Side-chain swaps in a minibinder against an arthropod BED-type domain-containing protein

The starting design was a 67-residue minibinder that laid two helices against its target, a BED-type domain-containing protein from Arthropoda.

Starting design: PSEELRIKREMLRELRRYLARLKRMKERLMRSGGSSPIKLRDIDEMIRDAEAMIREVEREIRELEAQ

Target: MGRKKKKLSKPWCWYCNREFDDEQILIQHQKAKHFKCSICHKKLFTGPGLAIHCMQVHKETIDKVPHALPHRNSIDIEIYGIEGIPEQDLIQHEKQGSYNGNSDGNPHNTDSRTDKMAINY

Here is the predicted structure of the unmutated complex.
Amino acid sequence: MGRKKKKLSKPWCWYCNREFDDEQILIQHQKAKHFKCSICHKKLFTGPGLAIHCMQVHKETIDKVPHALPHRNSIDIEIYGIEGIPEQDLIQHEKQGSYNGNSDGNPHNTDSRTDKMAINY
Amino acid sequence: PSEELRIKREMLRELRRYLARLKRMKERLMRSGGSSPIKLRDIDEMIRDAEAMIREVEREIRELEAQ
């Protein structure tokens, strides 16, 4: 019986590096965490969409995606799920993320092999 | 031309660029084949919203120009 094969290219959020089991979960994460208007709480689909909504509806300028890493907070890049991620960042993520072990998110899972290196910067 | 008119014209240019980018994203998703219907539905909603904003700004500009 062959060994269980690791998934090496899970959908992931360009803004915060979190990985998800499928892209629809990733898209909902982005809408809730990165593309929610702080004034009316409407969830938008992309950074540019959030910026346009804030300007058109609230007359407020935003220039950074909320809750994003400092070097990945541009409001101008059109990220939607995994669409629009710069190729260099895709390559970099695959090199780093290929060594992450899977965690099934079970709060009682003591068999998780968390001694693998975390993502190095 | 007023400052308000200049600002509205800049908003219109930004909205038109945004719409063009959305249409290009939709084309890429359709070309990739097997794209999720949900992703295509989401991008169509984004396109419709952008088009509605453009029509509103165009109306506002026409009203300002008529003054």
């Amino acid at each position: 019986m062959g060994r269980k094969k690791k998934k090496l290219s899970k959908p992931w959020c360009w803004y915060c590096n979190r990985e998800f089991d499928d892209e629809q979960i990733l898209i909902q994460h982005q809408k809730a965490k990165h593309f929610k208007c702080s004034i009316c709480h409407k969830k938008l689909f992309t950074g540019p969409g959030l910026a346009i909504h804030c300007m058109q509806v609230h007359k407020e300028t935003i220039d950074k995606v909320p809750h994003a890493l400092p070097h990945r907070n541009s409001i101008d890049i059109e990220i939607y799920g995994i669409e629009g991620i710069p190729e260099q960042d895709l390559i970099q993520h695959e090199k780093q993320g290929s060594y992450n072990g899977n965690s099934d998110g079970n709060p009682h899972n003591t068999d998780s092999r968390t001694d693998k290196m975390a993502i190095n910067y | 031309p007023s400052e308000e008119l200049r600002i509205k014209r800049e908003m219109l240019r930004e909205l038109r660029r945004y719409l063009a980018r959305l249409k290009r994203m939709k084309e890429r998703l359709m070309r990739s084949g097997g794209s999720s219907p949900i992703k295509l539905r989401d991008i169509d909603e984004m396109i419709r919203d952008a088009e509605a904003m453009i029509r509103e700004v165009e109306r506002e500009i026409r009203e300002l120009e008529a003054q």

All structures and outcomes here are computed predictions, and none has been tested experimentally.

On the binder's first helix, L15 and Y18 covered target I52, with Y18 also lying over P48 and G49. Further along, binder R21 formed a salt bridge with target E78, while binder M25 and L29 rested against target E78 and E83, respectively. On the second helix, binder K39 paired with target E23 and E83, binder D42 and M46 met the target's F45 and Y80 rings, and binder M53 reached target I52 and Q56. The site thus offered both nonpolar surface and an acidic patch. This design was the first baseline, meaning the best design so far, from which each mutant was made and against which it was judged.

1. R21->Y/I38->H/K39->W/V57->T ranked far lower than the baseline. The mutant could not be placed reliably on the target, so there were no new contacts to read. Binder R21 and K39 had supplied the salt bridges to target E78, E23 and E83. Replacing both with bulky, uncharged rings plausibly left that acidic patch without partners, though no single swap could be blamed.

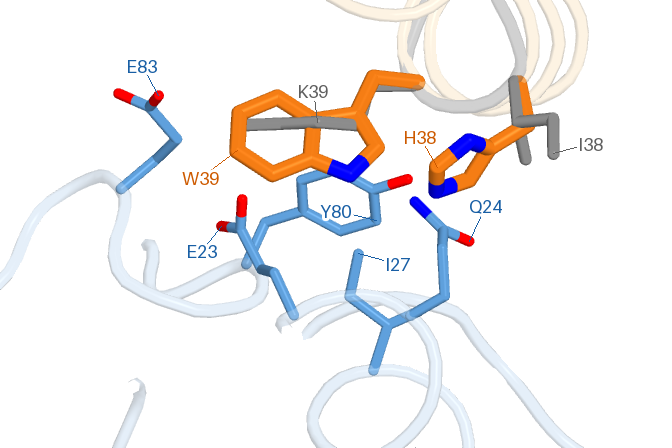
Binder K39->W and I38->H, overlaid on the baseline pose near target E23, Y80 and E83, with old side chains gray, new ones orange and target residues blue. Only one of the repeated predictions is pictured each time, with dashes for its possible hydrogen bonds; the text counts only contacts that most of the models share.

2. With K39->E alone, predicted binding was greatly reduced. The lysine had lain against target Y80 and offered its positive charge to E23 and E83, whereas the mutant found no dependable binding position. A carboxylate between those acids would turn attraction into repulsion, the likely reason that one swap cost so much.

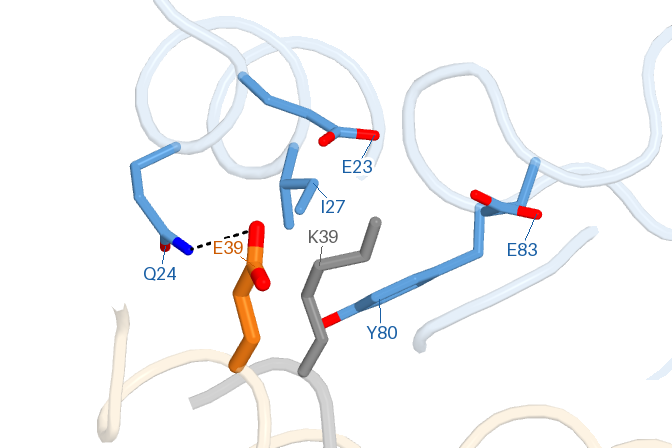
Binder K39->E among target E23, Q24, I27, Y80 and E83.

3. I38->V left predicted binding essentially unchanged. Valine is a carbon smaller than isoleucine but similarly branched, and it sat against target Q24 as before. The extra carbon apparently added little at this spot on the second helix, and the baseline kept I38.

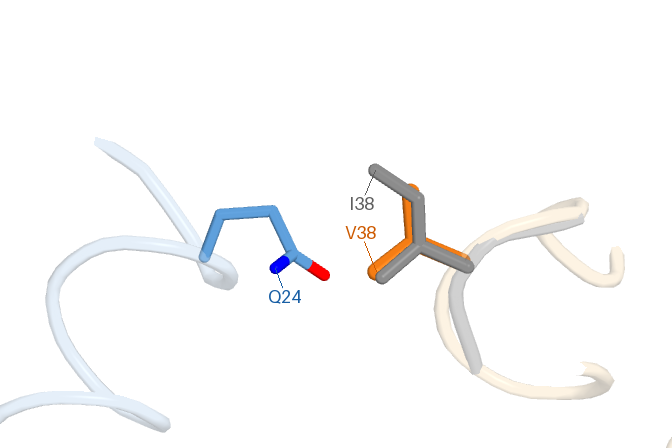
Binder I38->V beside target Q24.

4. Predicted affinity fell sharply with M11->Y/I38->H/D42->W/M46->I, and no trustworthy complex emerged. Binder D42 had hydrogen-bonded to target Y80 and, together with binder M46, fitted against target F45 and Y80. Tryptophan would remove the accepting carboxylate and probably crowd those rings, while isoleucine lacks methionine's reach. Either could have mattered, as could the accompanying swaps.

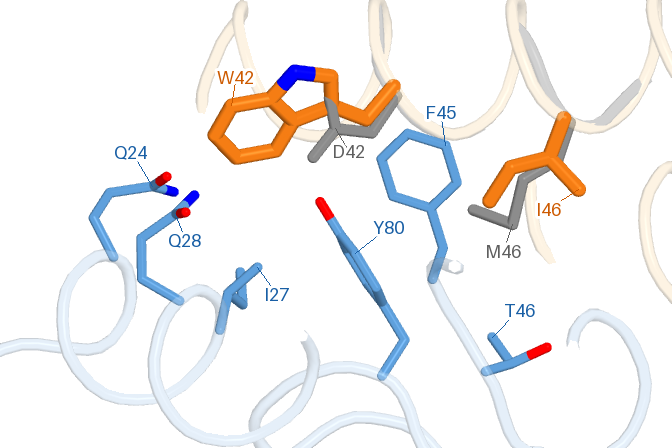
Binder D42->W and M46->I, superimposed on the baseline pose by target F45, T46 and Y80.

5. M25->I/L29->I/D42->E/E45->A was predicted to diminish binding severely, and the binder's placement became uncertain. Glutamate kept the charge of binder D42, but its extra methylene may have spoiled the hydrogen bond to target Y80. The swaps also reshaped the first-helix side chains facing target E78 and E83 and shortened one facing F45, so the cause remained unresolved.

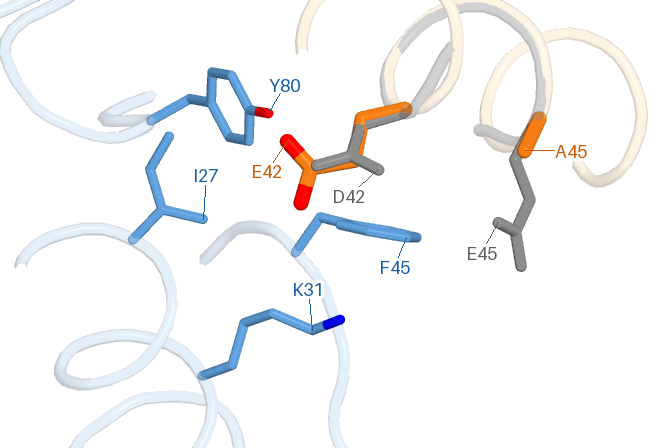
Binder D42->E and E45->A, laid onto the baseline pose with target K31, F45 and Y80.

6. E45->S ranked about level with the baseline and was not kept. The binder's glutamate had leaned on target F45, which the shorter serine only grazed. Neither that packing nor the negative charge seemed to contribute much.

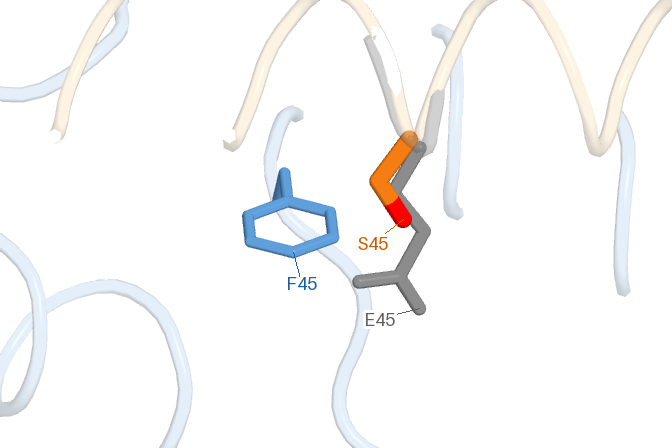
Binder E45->S next to target F45.

7. For Y18->R/K39->Y/E45->W/M53->L, predicted affinity fell steeply. The binder adopted a different pose. Its R18 lay against target Q56 and V57 and hydrogen-bonded to the Q56 backbone, while its Y39 contacted target P48, I52 and E78. Binder W45 met target K42, and binder L53 had no lasting partner. These new contacts apparently made a poor substitute for the original arrangement, including the salt bridges from binder K39.

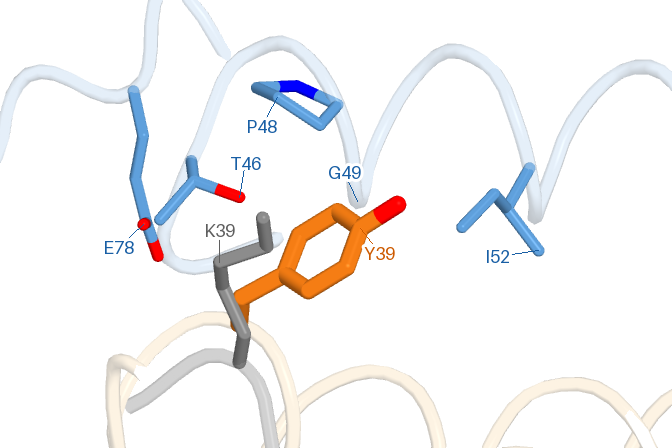
Binder K39->Y near target P48, I52 and E78, with the earlier binder overlaid on the mutant's pose.

8. L22->M ranked lower. On the first helix, leucine had only brushed target E78, and methionine packed against it more fully. Added contact was no benefit here, perhaps because a longer nonpolar chain crowded a carboxylate better served by water and by binder R21.

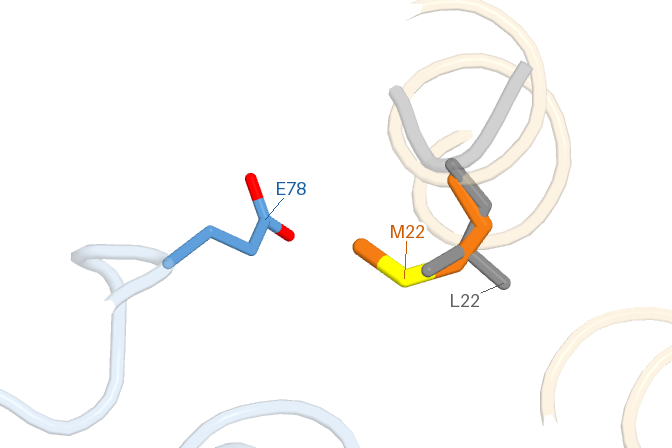
Binder L22->M alongside target E78.

9. With L22->F at the same position, predicted binding was much reduced. The ring settled on target T46, and binder D42 gained a salt bridge with target K31. However, binder I38 lost its packing on target Q24, as did binder M46 on target Y80. Together with the methionine result, this suggested that position 22 had little room for a longer or bulkier side chain.

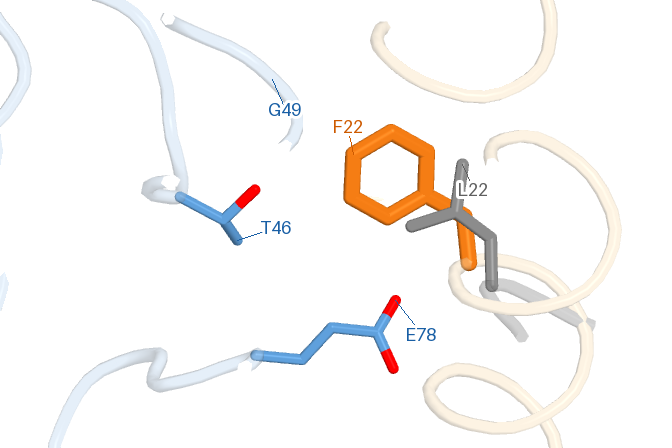
Binder L22->F with target T46, G49 and E78.

10. K8->M/R21->V/L29->M/K39->R ranked much lower. Binder V21 still touched target E78 but could not form a salt bridge. Binder R39 kept the pairing with target E23 while losing E83 and Y80, which were taken up by binder R28 and M29, respectively. Binder M8 removed a positive charge from near target K59. Those compensations seemed too small to offset the disrupted charge pairs, although the swaps were not separated.

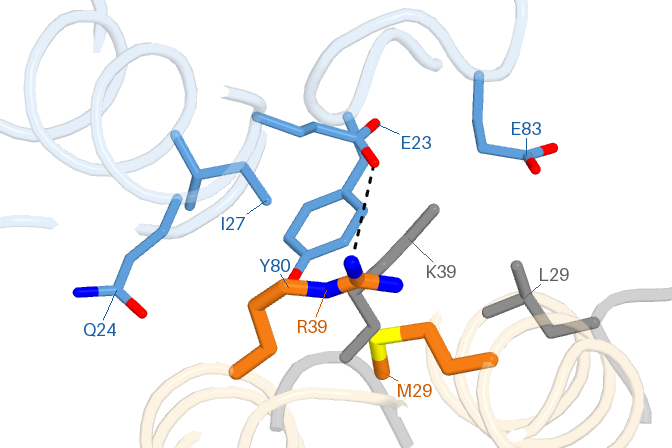
Binder K39->R and L29->M around target E23, Y80 and E83.

11. Predicted affinity fell a long way with Y18->L. The tyrosine had spread across target P48, G49 and I52, whereas leucine merely skimmed I52 and E78. Binder M25 also moved from target E78 to E83, and binder M53 came off target Q56. Glycine leaves an exposed patch on a helix that a flat ring can cover well, so hydrophobicity without that shape and reach was probably insufficient.

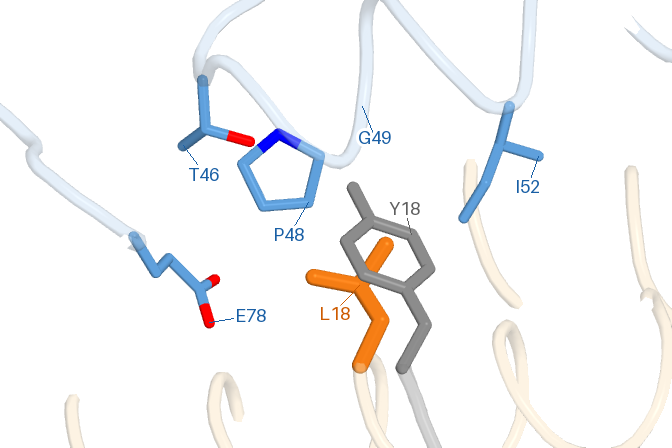
Binder Y18->L facing target P48, G49, I52 and E78.

12. L29->V/I38->L/E45->R/V57->I made no appreciable difference to predicted binding. The new side chains at binder positions 29, 38 and 45 still met target E83, Q24 and F45, respectively, and position 57 gave up only a faint touch on target Q56. Even a charge reversal was tolerated at position 45, in contrast to position 39. The starting design remained the baseline.

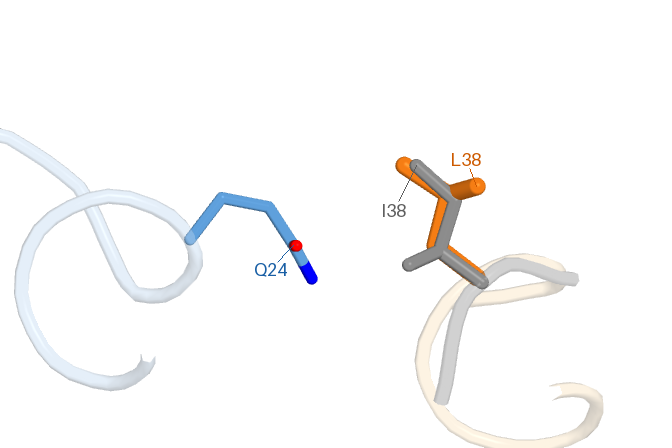
Binder I38->L next to target Q24.

13. M53->Y ranked higher and became the new baseline. Tyrosine lay against the same target residues as methionine, I52 and Q56, while at the other end of the second helix binder I38 loosened from target Q24. The contacts alone did not explain the gain, but a broad, rigid ring may have covered this surface better than a flexible chain.

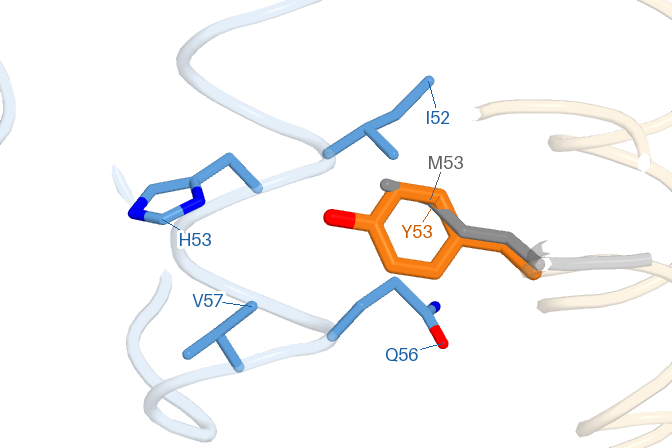
Binder M53->Y by target I52, H53, Q56 and V57.

14. Adding V57->I to the baseline that now carried Y53 left predicted binding about the same, and the swap was dropped. Like valine, isoleucine hardly reached target Q56. Binder K8 no longer sat close to the like charge of target K59, but this brought no evident benefit.

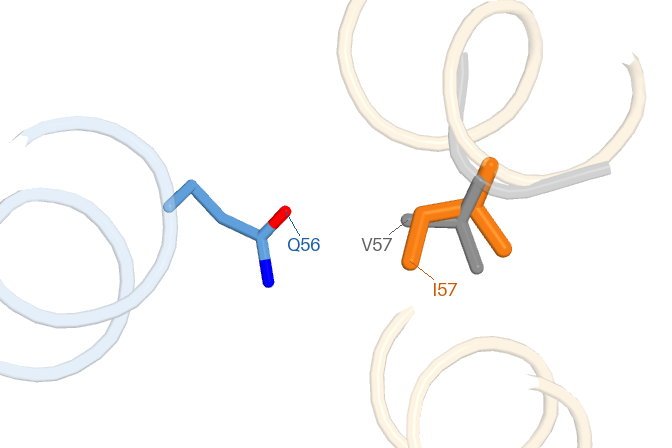
Binder V57->I near target Q56.

15. R21->K/K39->R/E45->M/M46->V was predicted to diminish binding greatly, and it gave no well-defined complex. Binder positions 21 and 39 stayed positive, but lysine and arginine differ in length and hydrogen-bonding geometry, which may have mattered to target E78, E23 and E83. Equally, valine may have been too short to replace binder M46 against target F45 and Y80.

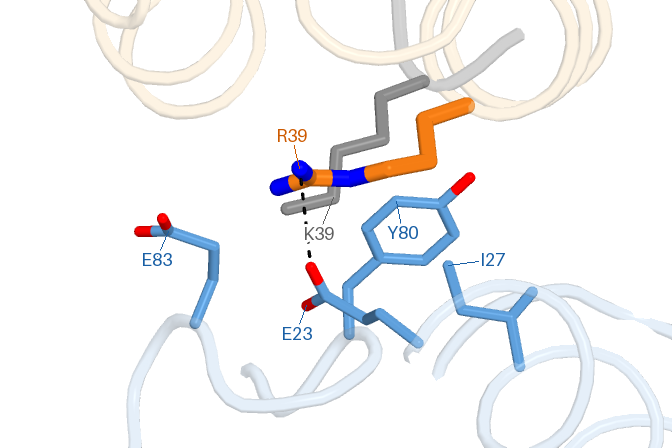
Binder K39->R, overlaid on the baseline pose among target E23, I27, Y80 and E83.

16. Predicted affinity held roughly steady with E45->Y, which was not carried forward. Tyrosine rested on target F45 as glutamate had. Offering one aromatic ring to another earned nothing, consistent with this position's earlier indifference to serine and arginine.

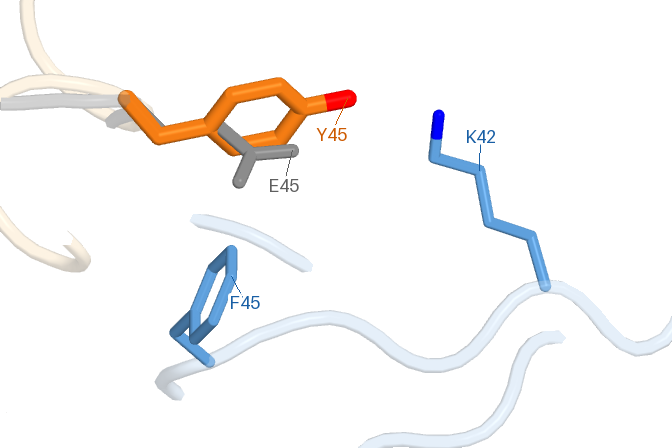
Binder E45->Y with target K42 and F45.

17. With I7->M/E14->Y/M25->R/I38->S, predicted binding was improved, and all four swaps joined Y53 in the baseline. The pose shifted, and the first helix engaged the target's C-terminal loop. Binder positions 7 and 14 had lacked stable partners, but M7 now lay on target N120 and Y121, and Y14 touched target I52, D115, K116 and M117. Among the binder's unchanged residues, M11 gained packing on target M117 and R17 a salt bridge with target D115. Binder R25 exchanged methionine's packing on target E78 for a salt bridge with E83, and binder S38 hydrogen-bonded to target Q24. Wider coverage and better polar matching could both have helped, but no swap could be credited alone.

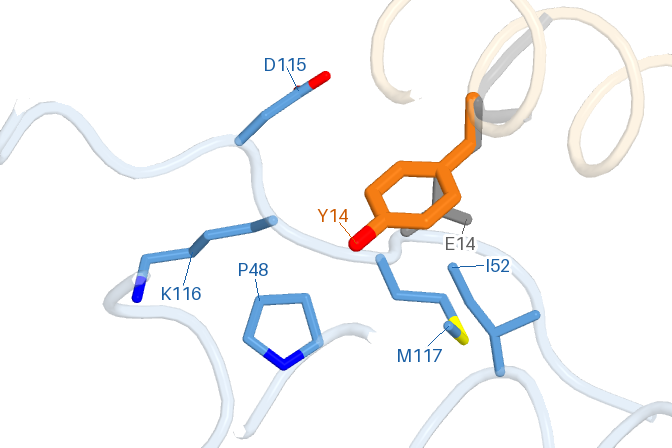
Binder E14->Y amid target I52, D115, K116 and M117, with the earlier binder overlaid on the mutant's pose.

18. E10->D/L15->S/R17->Y/E45->G ranked far lower than this baseline. The pose moved again, and binder positions 10, 17 and 45 lost hold of target I119, D115 and F45, respectively. Binder S15 scarcely reached target I52. Binder Y14 gained target P48, and binder Y18 gained target T46 and G49, but binder M7 left target Y121, and binder M11 and Y14 both left target M117. A looser grip on the loop and thinner cover over target I52 probably outweighed the gains.

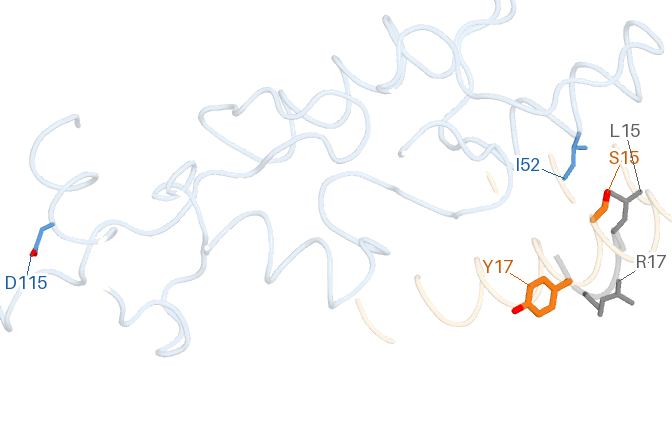
Binder R17->Y and L15->S with target D115 and I52.

19. Predicted binding was heavily reduced by R17->P/R28->K/L29->F/M46->K, and the binder had no convincing position on the target. Proline removed the charge that had paired with target D115 and probably strained the first helix, since it cannot donate a backbone hydrogen bond. Lysine put a charge where binder M46 had met the nonpolar ring of target F45. Both were plausible causes, though neither was tried alone.

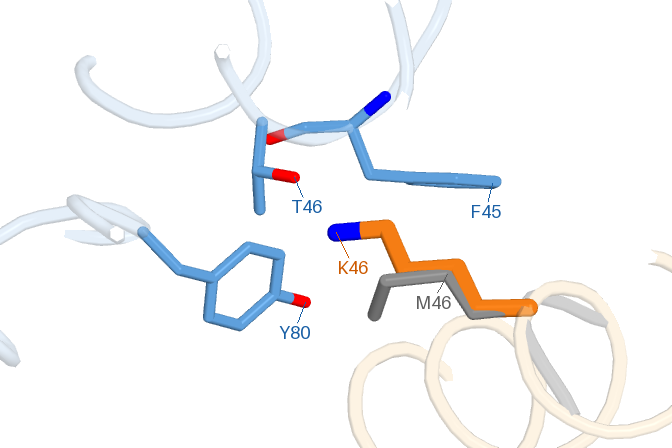
Binder M46->K, superimposed on the baseline pose near target F45, T46 and Y80.

The best design overall was mutant 17, which differed from the start by I7->M/E14->Y/M25->R/I38->S/M53->Y. It ranked higher than the starting design, and its interface was predicted with confidence.

Final design: PSEELRMKREMLRYLRRYLARLKRRKERLMRSGGSSPSKLRDIDEMIRDAEAYIREVEREIRELEAQ

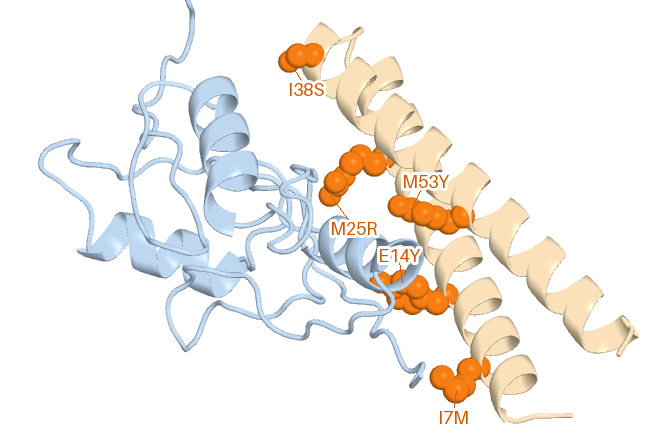
The whole final complex, with the target pale blue, the binder pale orange and the side chains that differ from the start as orange spheres.

Against this target, the predictions favored positive side chains facing the acidic patch: binder K39 between target E23 and E83, binder R21 at target E78, and binder R25 at target E83. Every mutant that replaced K39 ranked far lower, though only the charge reversal was tried alone. Around target I52, they favored tyrosines at binder positions 18 and 53, each supported by a single swap, with binder L15 alongside. At target F45 and Y80, they favored keeping the binder's short, hydrogen-bonding D42 and flexible, nonpolar M46. The best design also held the target's C-terminal loop through its own nonpolar M7 and M11, aromatic Y14 and positive R17. The evidence for these last two regions came only from combined swaps.

Binder positions 45 and 57 offered little to gain, and position 38 accepted aliphatic side chains or, in combination, serine. The predictions argued against an acid at binder position 39, leucine in place of the ring at 18, and extra length or bulk at 22. More tentatively, they favored avoiding larger side chains at 42, branched or charged ones at 46, and proline within the first helix.